Side-chain swaps in a minibinder against a Dyella japonica sigma factor domain

A binder at this site must cover a helical surface where greasy leucine, isoleucine and phenylalanine side chains lie among arginines and lysines, burying the former without stranding the charges of the latter. The target is the RNA polymerase sigma factor 70 region 4 type 2 domain-containing protein of Dyella japonica DSM 16301. All structures and binding effects here are computed and would need confirming by experiment.

Target sequence: MKTRSHREQDTEAMDRLLLKRIADGDRDALATLYYNYHERLCEFLYRLTRHAEIIDEVINECFWVVWQKASEFRQASPVSISILGIAYRAGLKALHRRGAELIDGDCFTQDLTPAPNAGKHCQLRDRITHGLARLTADQRLVFELVYGAGHSLDDIATITGIPLCTVKARLLQAKASLRHVLPFLAGD

Starting 65-residue binder: MSDDSILYFLAILISMFAEDGKLTLEDLDEIEEFINEAAGSATPPIYQYAMTVAKIQRRRLEAEQ

The predicted pose of the binder on its target:
């Protein structure tokens, strides 16, 4: 039985072969790579954009870039990380085209203070909403990629193009902001 | 904010709070009740994910007692 690390090496080798075929104009190789990554990209792009309705368009834009730049993929990064990097940039572009009203914690213009008659479950929803509102979109993404998707900080830096020290600082800032919510949830 | 978004973020918060040692069984009681009430409006995979994360942390805390 192959280990997870060995399986990742096999997948990387297969992806490299697909990229070589794509660089030679092989549309079947492009379709194969597209199907291999579709579910993973849906998950990643939902974390980034929060809008399922734009995900297919962004994936298509991502694979248009893969088609155009297949010969330019660097050996220093795994193909999977490079594809996520392309998807990241395409997703941000899609968010900018659709404006700030797409999901973005920075765009809360009004504190979501609890209503006077907030019940138990309304209070928890308000605390979670308030905690999310304290994060910038950049901080939230790093926090979610670490704890939700299990990415290393190095992978996140490669995907986003952001220096590792900045990725680390964003994680620490997100945790610091959410620690104020944590004592409140834990009863101080 | 949709129930899916709230439950997803809640699952991530549970993981962070547990790592920091700030999660209590009382917190988990409230959290699980909230997840159960949201189950009717959340997609099944999301509420199952959130509940699984909560149950794992409850078992861990109970074992520490």
């Amino acid at each position: 039985m192959k280990t997870r690390s060995h399986r990742e090496q096999d997948t990387e080798a297969m992806d490299r072969l697909l990229l070589k075929r794509i660089a030679d104009g092989d549309r079947d190789a492009l379709a194969t790579l597209y199907y291999n990554y579709h579910e993973r990209l849906c998950e990643f792009l939902y974390r980034l954009t929060r809008h399922a309705e734009i995900i297919d368009e962004v994936i298509n834009e991502c694979f248009w870039v893969v088609w155009q730049k297949a010969s330019e993929f660097r050996q220093a990064s795994p193909v999977s990380i490079s594809i996520l990097g392309i998807a990241y940039r395409a997703g941000l572009k899609a968010l900018h085209r659709r404006g700030a009203e797409l999901i973005d914690g920075d765009c809360f213009t009004q504190d979501l203070t609890p209503a006077p008659n907030a019940g138990k479950h309304c209070q928890l929803r308000d605390r979670i909403t308030h905690g999310l509102a304290r994060l910038t979109a950049d901080q939230r993404l790093v926090f979610e990629l670490v704890y939700g998707a299990g990415h290393s900080l190095d992978d996140i830096a490669t995907i986003t193009g952001i220096p590792l020290c900045t990725v680390k600082a964003r994680l620490l800032q997100a945790k610091a902001s959410l620690r104020h919510v944590l004592p409140f949830l834990a009863g101080d | 904010m949709s129930d899916d978004s709230i439950l997803y973020f809640l699952a991530i918060l549970i993981s962070m709070f547990a790592e920091d040692g700030k999660l209590t069984l009382e917190d988990l009681d409230e959290i699980e009740e909230f997840i159960n009430e949201a189950a009717g409006s959340a997609t099944p995979p999301i509420y199952q994910y959130a509940m699984t994360v909560a149950k794992i942390q409850r078992r861990r805390l109970e074992a520490e007692q």

Each step applies swaps to the binder and compares the result with the working design, the best so far.

In this model, E19L with E37Y appears to leave the binder no better or worse at binding. Leu19, on the first helix, still touches target Tyr147 but gives up glutamate's hydrogen bond to it and the salt bridge to Lys175. Tyr37, on the second helix, rests against target His121 without the former hydrogen bond. Nonpolar contact may offset these losses. Neither swap is kept.

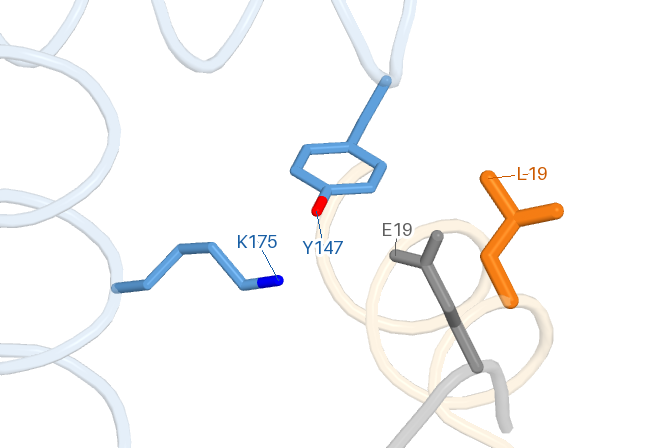
E19L beside target Tyr147 and Lys175, with the old side chain gray, the new one orange and target residues blue. Each close-up shows one of several predicted models, with close polar atoms joined by dashes; the text follows the consensus of the predictions, so the two can differ.

With D3N and F34M in place, the target is predicted to be engaged far worse than by the working design. Binder Asp3 forms a salt bridge with target Arg125, while Phe34 covers His121, Leu124 and Arg125. The variant has no reliable placement. Removing both a charge and a ring around one arginine may be responsible, and the pair is dropped.

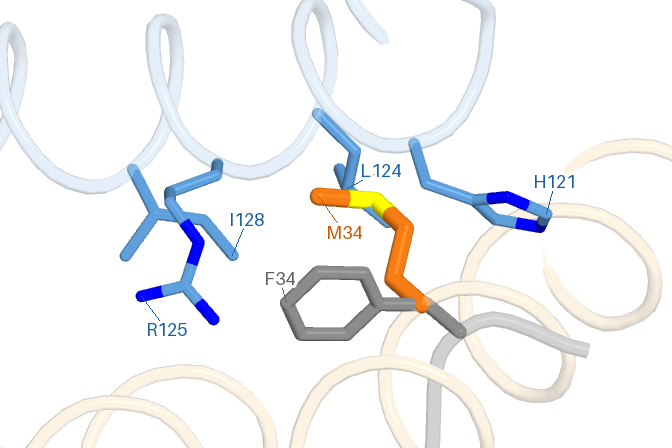
F34M, with the variant overlaid on the earlier pose, near target His121, Leu124, Arg125 and Ile128.

Next to the working design, the M16F variant is expected to bind better. This first-helix position retains target Phe143, Tyr147 and Lys175 and trades Leu178 for Arg179, while binder Tyr8 loses touch with target Glu144. A rigid ring plausibly suits these aromatic and long basic neighbors better than flexible methionine. M16F joins the working design.

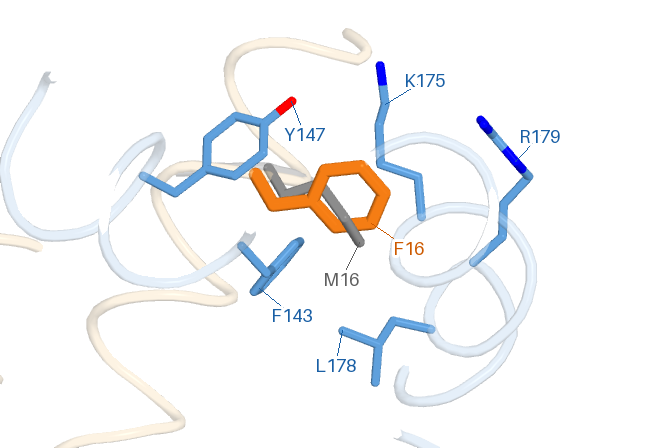
M16F among target Phe143, Tyr147, Lys175, Leu178 and Arg179.

Introducing L13V and K22L brings a predicted decline in binding. Binder Leu13 reaches target Phe143, Leu178 and Leu182, whereas the shorter valine holds only Leu182. Loop residue 22 merely grazes the target as either lysine or leucine. An underfilled hydrophobic patch is the likelier cause, and both swaps are discarded.

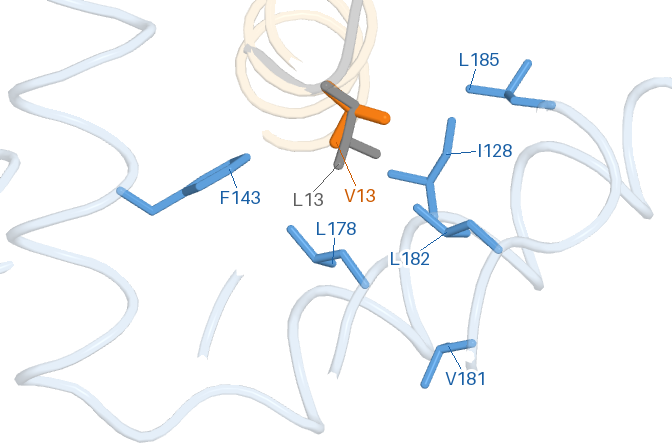
L13V facing target Ile128, Phe143, Leu178, Val181, Leu182 and Leu185.

Y8S with F16Y appears, in the model, to leave binding about where it was. Ser8 loses tyrosine's hydrogen bond to target Arg47 and has no lasting contact. Tyr16 keeps target Phe143, Tyr147 and Lys175 but not Arg179, and binder Ser15 leaves Tyr147. The contacts do not explain why these losses cost so little. The working design stands.

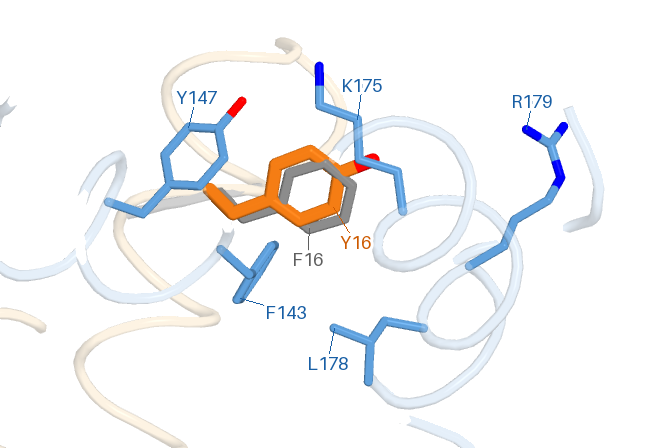
F16Y among target Phe143, Tyr147, Lys175, Leu178 and Arg179.

With I6R, D20H, F34L and E37D, modelled engagement of the target is far worse, and no dependable pose emerges. In the working design, Ile6 lies against target Arg125 and Ile128, Asp20 pairs with Arg179, Phe34 covers the His121 patch and Glu37 hydrogen-bonds to His121. An arginine beside Arg125 could be repelled, but no single swap can be blamed. All are dropped.

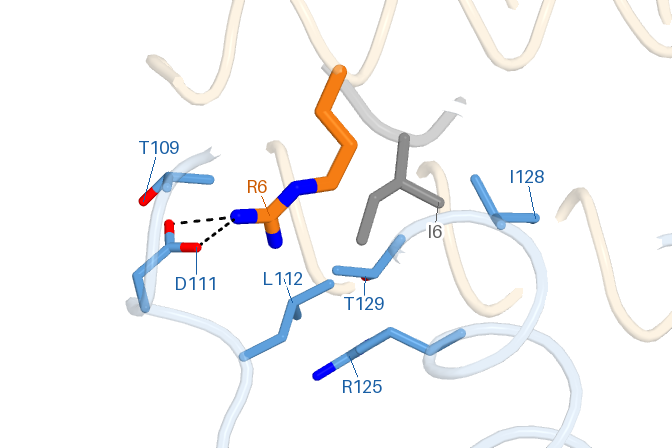
I6R near target Thr109, Asp111, Leu112, Arg125, Ile128 and Thr129.

Relative to the working design, the S15H and E37I variant is predicted to bind far worse. His15 touches target Tyr147 as serine did, and Ile37 meets His121 without a hydrogen bond. Tyr37 lacked that bond too, with no net penalty, so the contacts leave this large decline unexplained. Neither swap is retained.

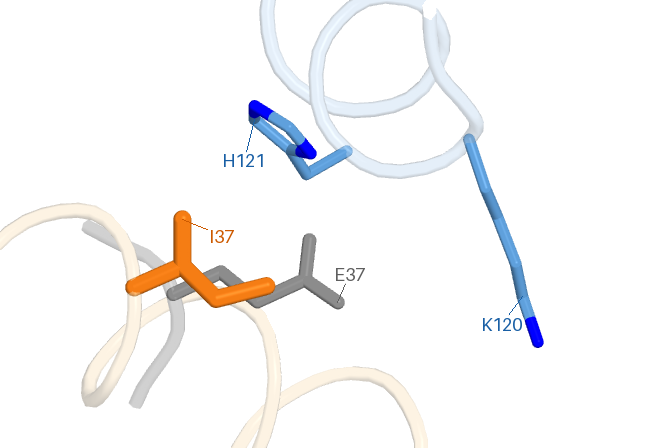
E37I beside target Lys120 and His121.

Introducing F17H gives no clear shift in computed binding. Binder Phe17 leans on target Leu182. Histidine preserves that contact, adds Pro183 and hydrogen-bonds to the backbone of Leu178 and Arg179, where a target helix ends. The cost of burying a polar ring may cancel those gains. The working design is unchanged.

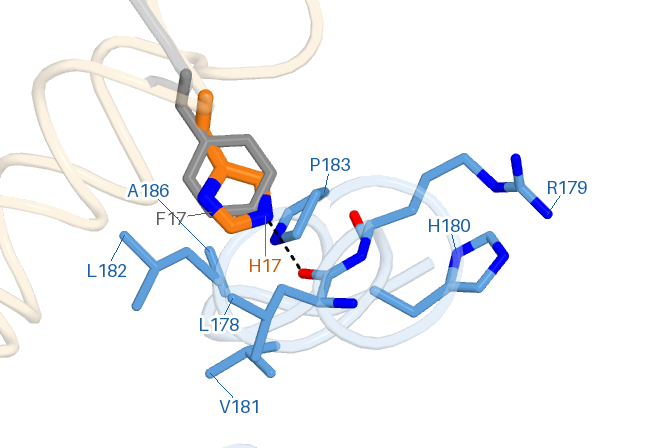
F17H alongside target residues Leu178 through Pro183, and Ala186.

In this model, E33R appears to make binding neither better nor worse. Glu33, on the binder's second helix, has a salt bridge to target Lys120, while arginine finds no stable partner. The ion pair may be worth little in competition with water. The swap is not kept.

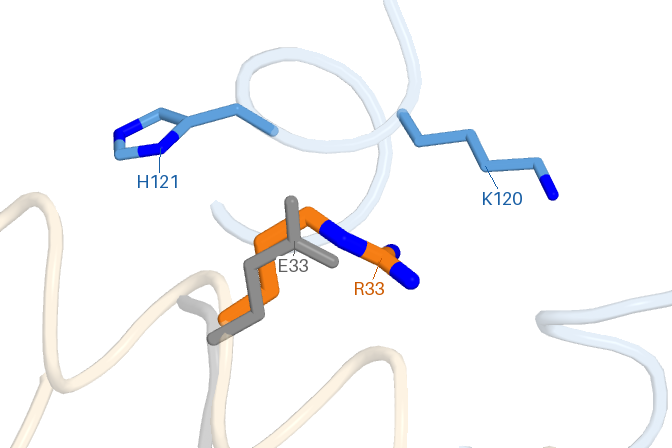
E33R near target Lys120 and His121.

With F16I and D27S in place, the target is expected to be engaged far worse. Ile16 retains target Phe143, Tyr147 and Lys175 but loses Arg179, and binder Phe9 slips from Ile128 and Leu178. Ser27, on the second helix, still touches target Leu185 and adds a hydrogen bond to the Phe184 backbone. Since Tyr16 also lost Arg179, the missing ring is a better suspect than that contact, although D27S may contribute. Both are set aside.

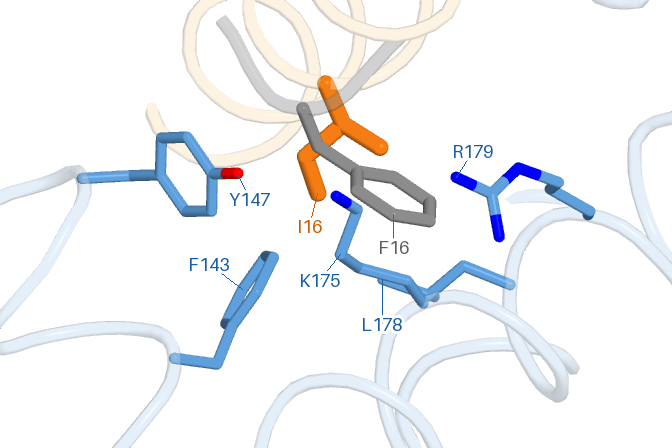
F16I among target Phe143, Tyr147, Lys175, Leu178 and Arg179.

Next to the working design, the E30T variant is predicted to bind about equally well. Binder Glu30 only brushes target His121, and threonine only brushes Lys120 and Leu185, so little seems at stake. Glu30 stays.

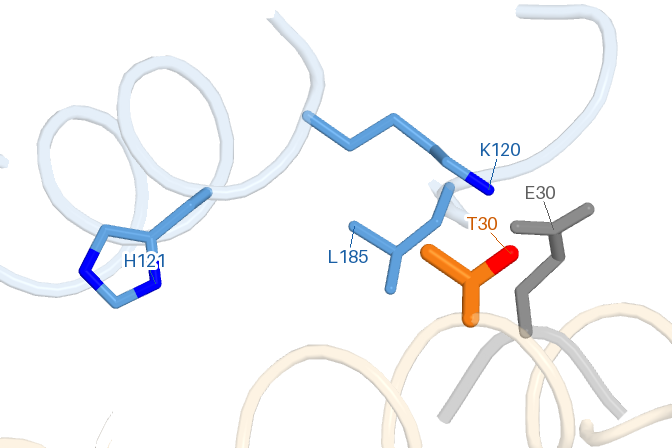
E30T near target Lys120, His121 and Leu185.

Introducing F34I produces a decline in modelled binding. Isoleucine keeps target His121 and Leu124 but no longer reaches Arg125. This suggests that the broad ring is needed to span the patch, consistent with the setbacks in variants carrying Met34 or Leu34. Phe34 stays.

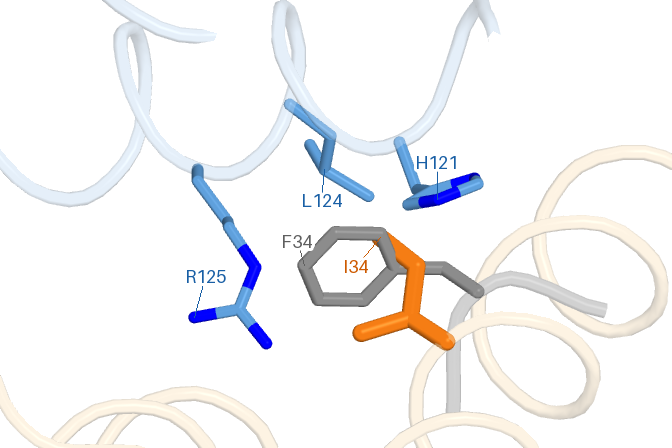
F34I against target His121, Leu124 and Arg125.

S15R with F17H appears in the model to leave the binder better at binding. Where Ser15 simply touched target Tyr147, arginine also hydrogen-bonds to the backbone of Tyr147 and Gly148. His17 again bonds to the backbone of target Leu178 and Arg179. Because F17H alone was neutral, the gain probably comes from Arg15 and its long reach to backbone carbonyls, alone or together with His17. Both enter the working design.

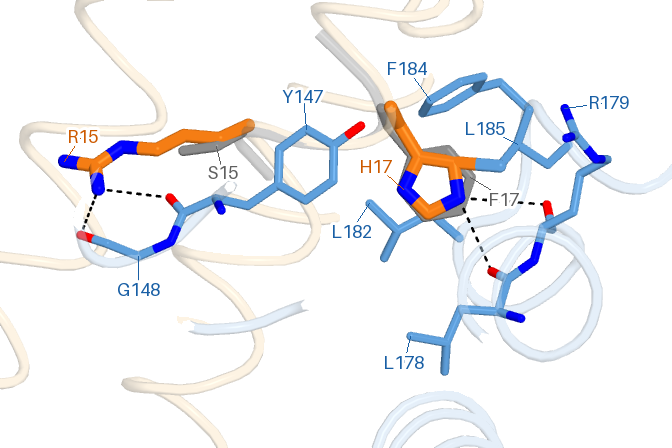
F17H and S15R with target Tyr147, Gly148, Leu178, Arg179, Leu182, Phe184 and Leu185.

With I14T, K22L, I46K and I56T in place, predicted engagement is better than for the working design. Leu22 settles against target Arg179, where lysine had no steady contact. Residue 14 still just skims target Leu182, and the third-helix residues 46 and 56 remain off the interface. Binder Tyr8 gains a hydrogen bond to target Glu144 and Glu30 a salt bridge to Lys120, while Phe9 loses Phe143 and Leu178 and Arg15 loses its bond to Gly148. Credit cannot be divided, especially as K22L also featured in a poorer variant. All four are carried forward.

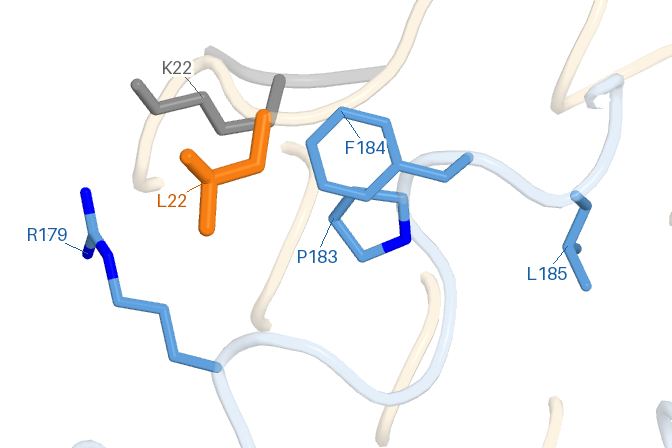
K22L near target Arg179, Pro183, Phe184 and Leu185.

Compared with this working design, the E33R variant is expected to bind equally well. Again the salt bridge to target Lys120 disappears without replacement, supporting the inference that it matters little. Glu33 is retained.

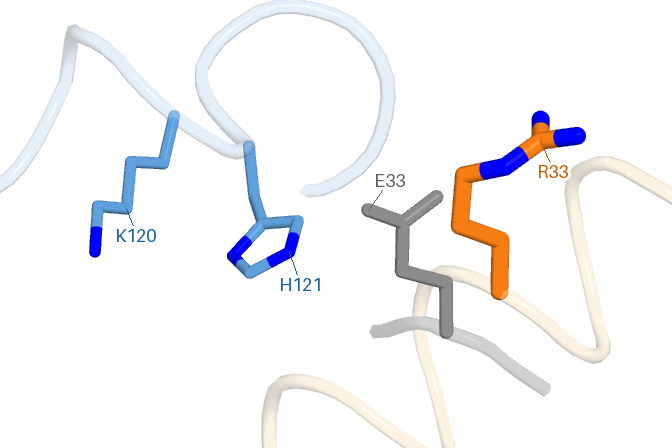
E33R beside target Lys120 and His121.

The best design overall carries I14T, S15R, M16F, F17H, K22L, I46K and I56T. It is predicted to bind far better than the start, through a confidently modelled interface.

Final sequence: MSDDSILYFLAILTRFHAEDGLLTLEDLDEIEEFINEAAGSATPPKYQYAMTVAKTQRRRLEAEQ

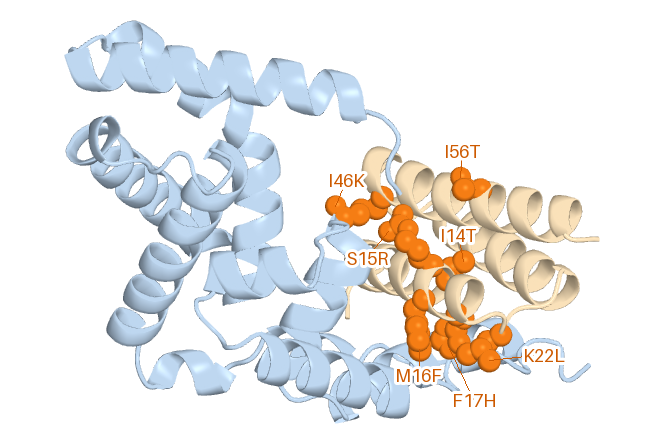
The final complex, with the target pale blue, the binder pale orange and side chains that differ from the start as orange spheres.

The predictions favor a hydrophobic first-helix face, with binder Ile6, Phe9, Leu10, Ile12 and Leu13 covering the surface around target Ile128, Leu132, Phe143 and Leu182. They favor an aromatic ring at binder position 16, beside target Phe143 and Tyr147, and phenylalanine at 34, across His121, Leu124 and Arg125. At the rim, the preferred design directs Arg15 and His17 toward target backbone and rests Leu22 on Arg179. It also keeps Asp3 and Asp20 opposite target Arg125 and Lys175, and Glu37 at His121, though none was tested alone. Binder positions 30 and 33 appear tolerant. The clearest change to avoid is replacing the ring at 34 with isoleucine. On evidence from combined swaps, the predictions also caution against shortening Leu13, placing isoleucine at 16, setting a positive charge beside target Arg125, and pairing His15 with Ile37.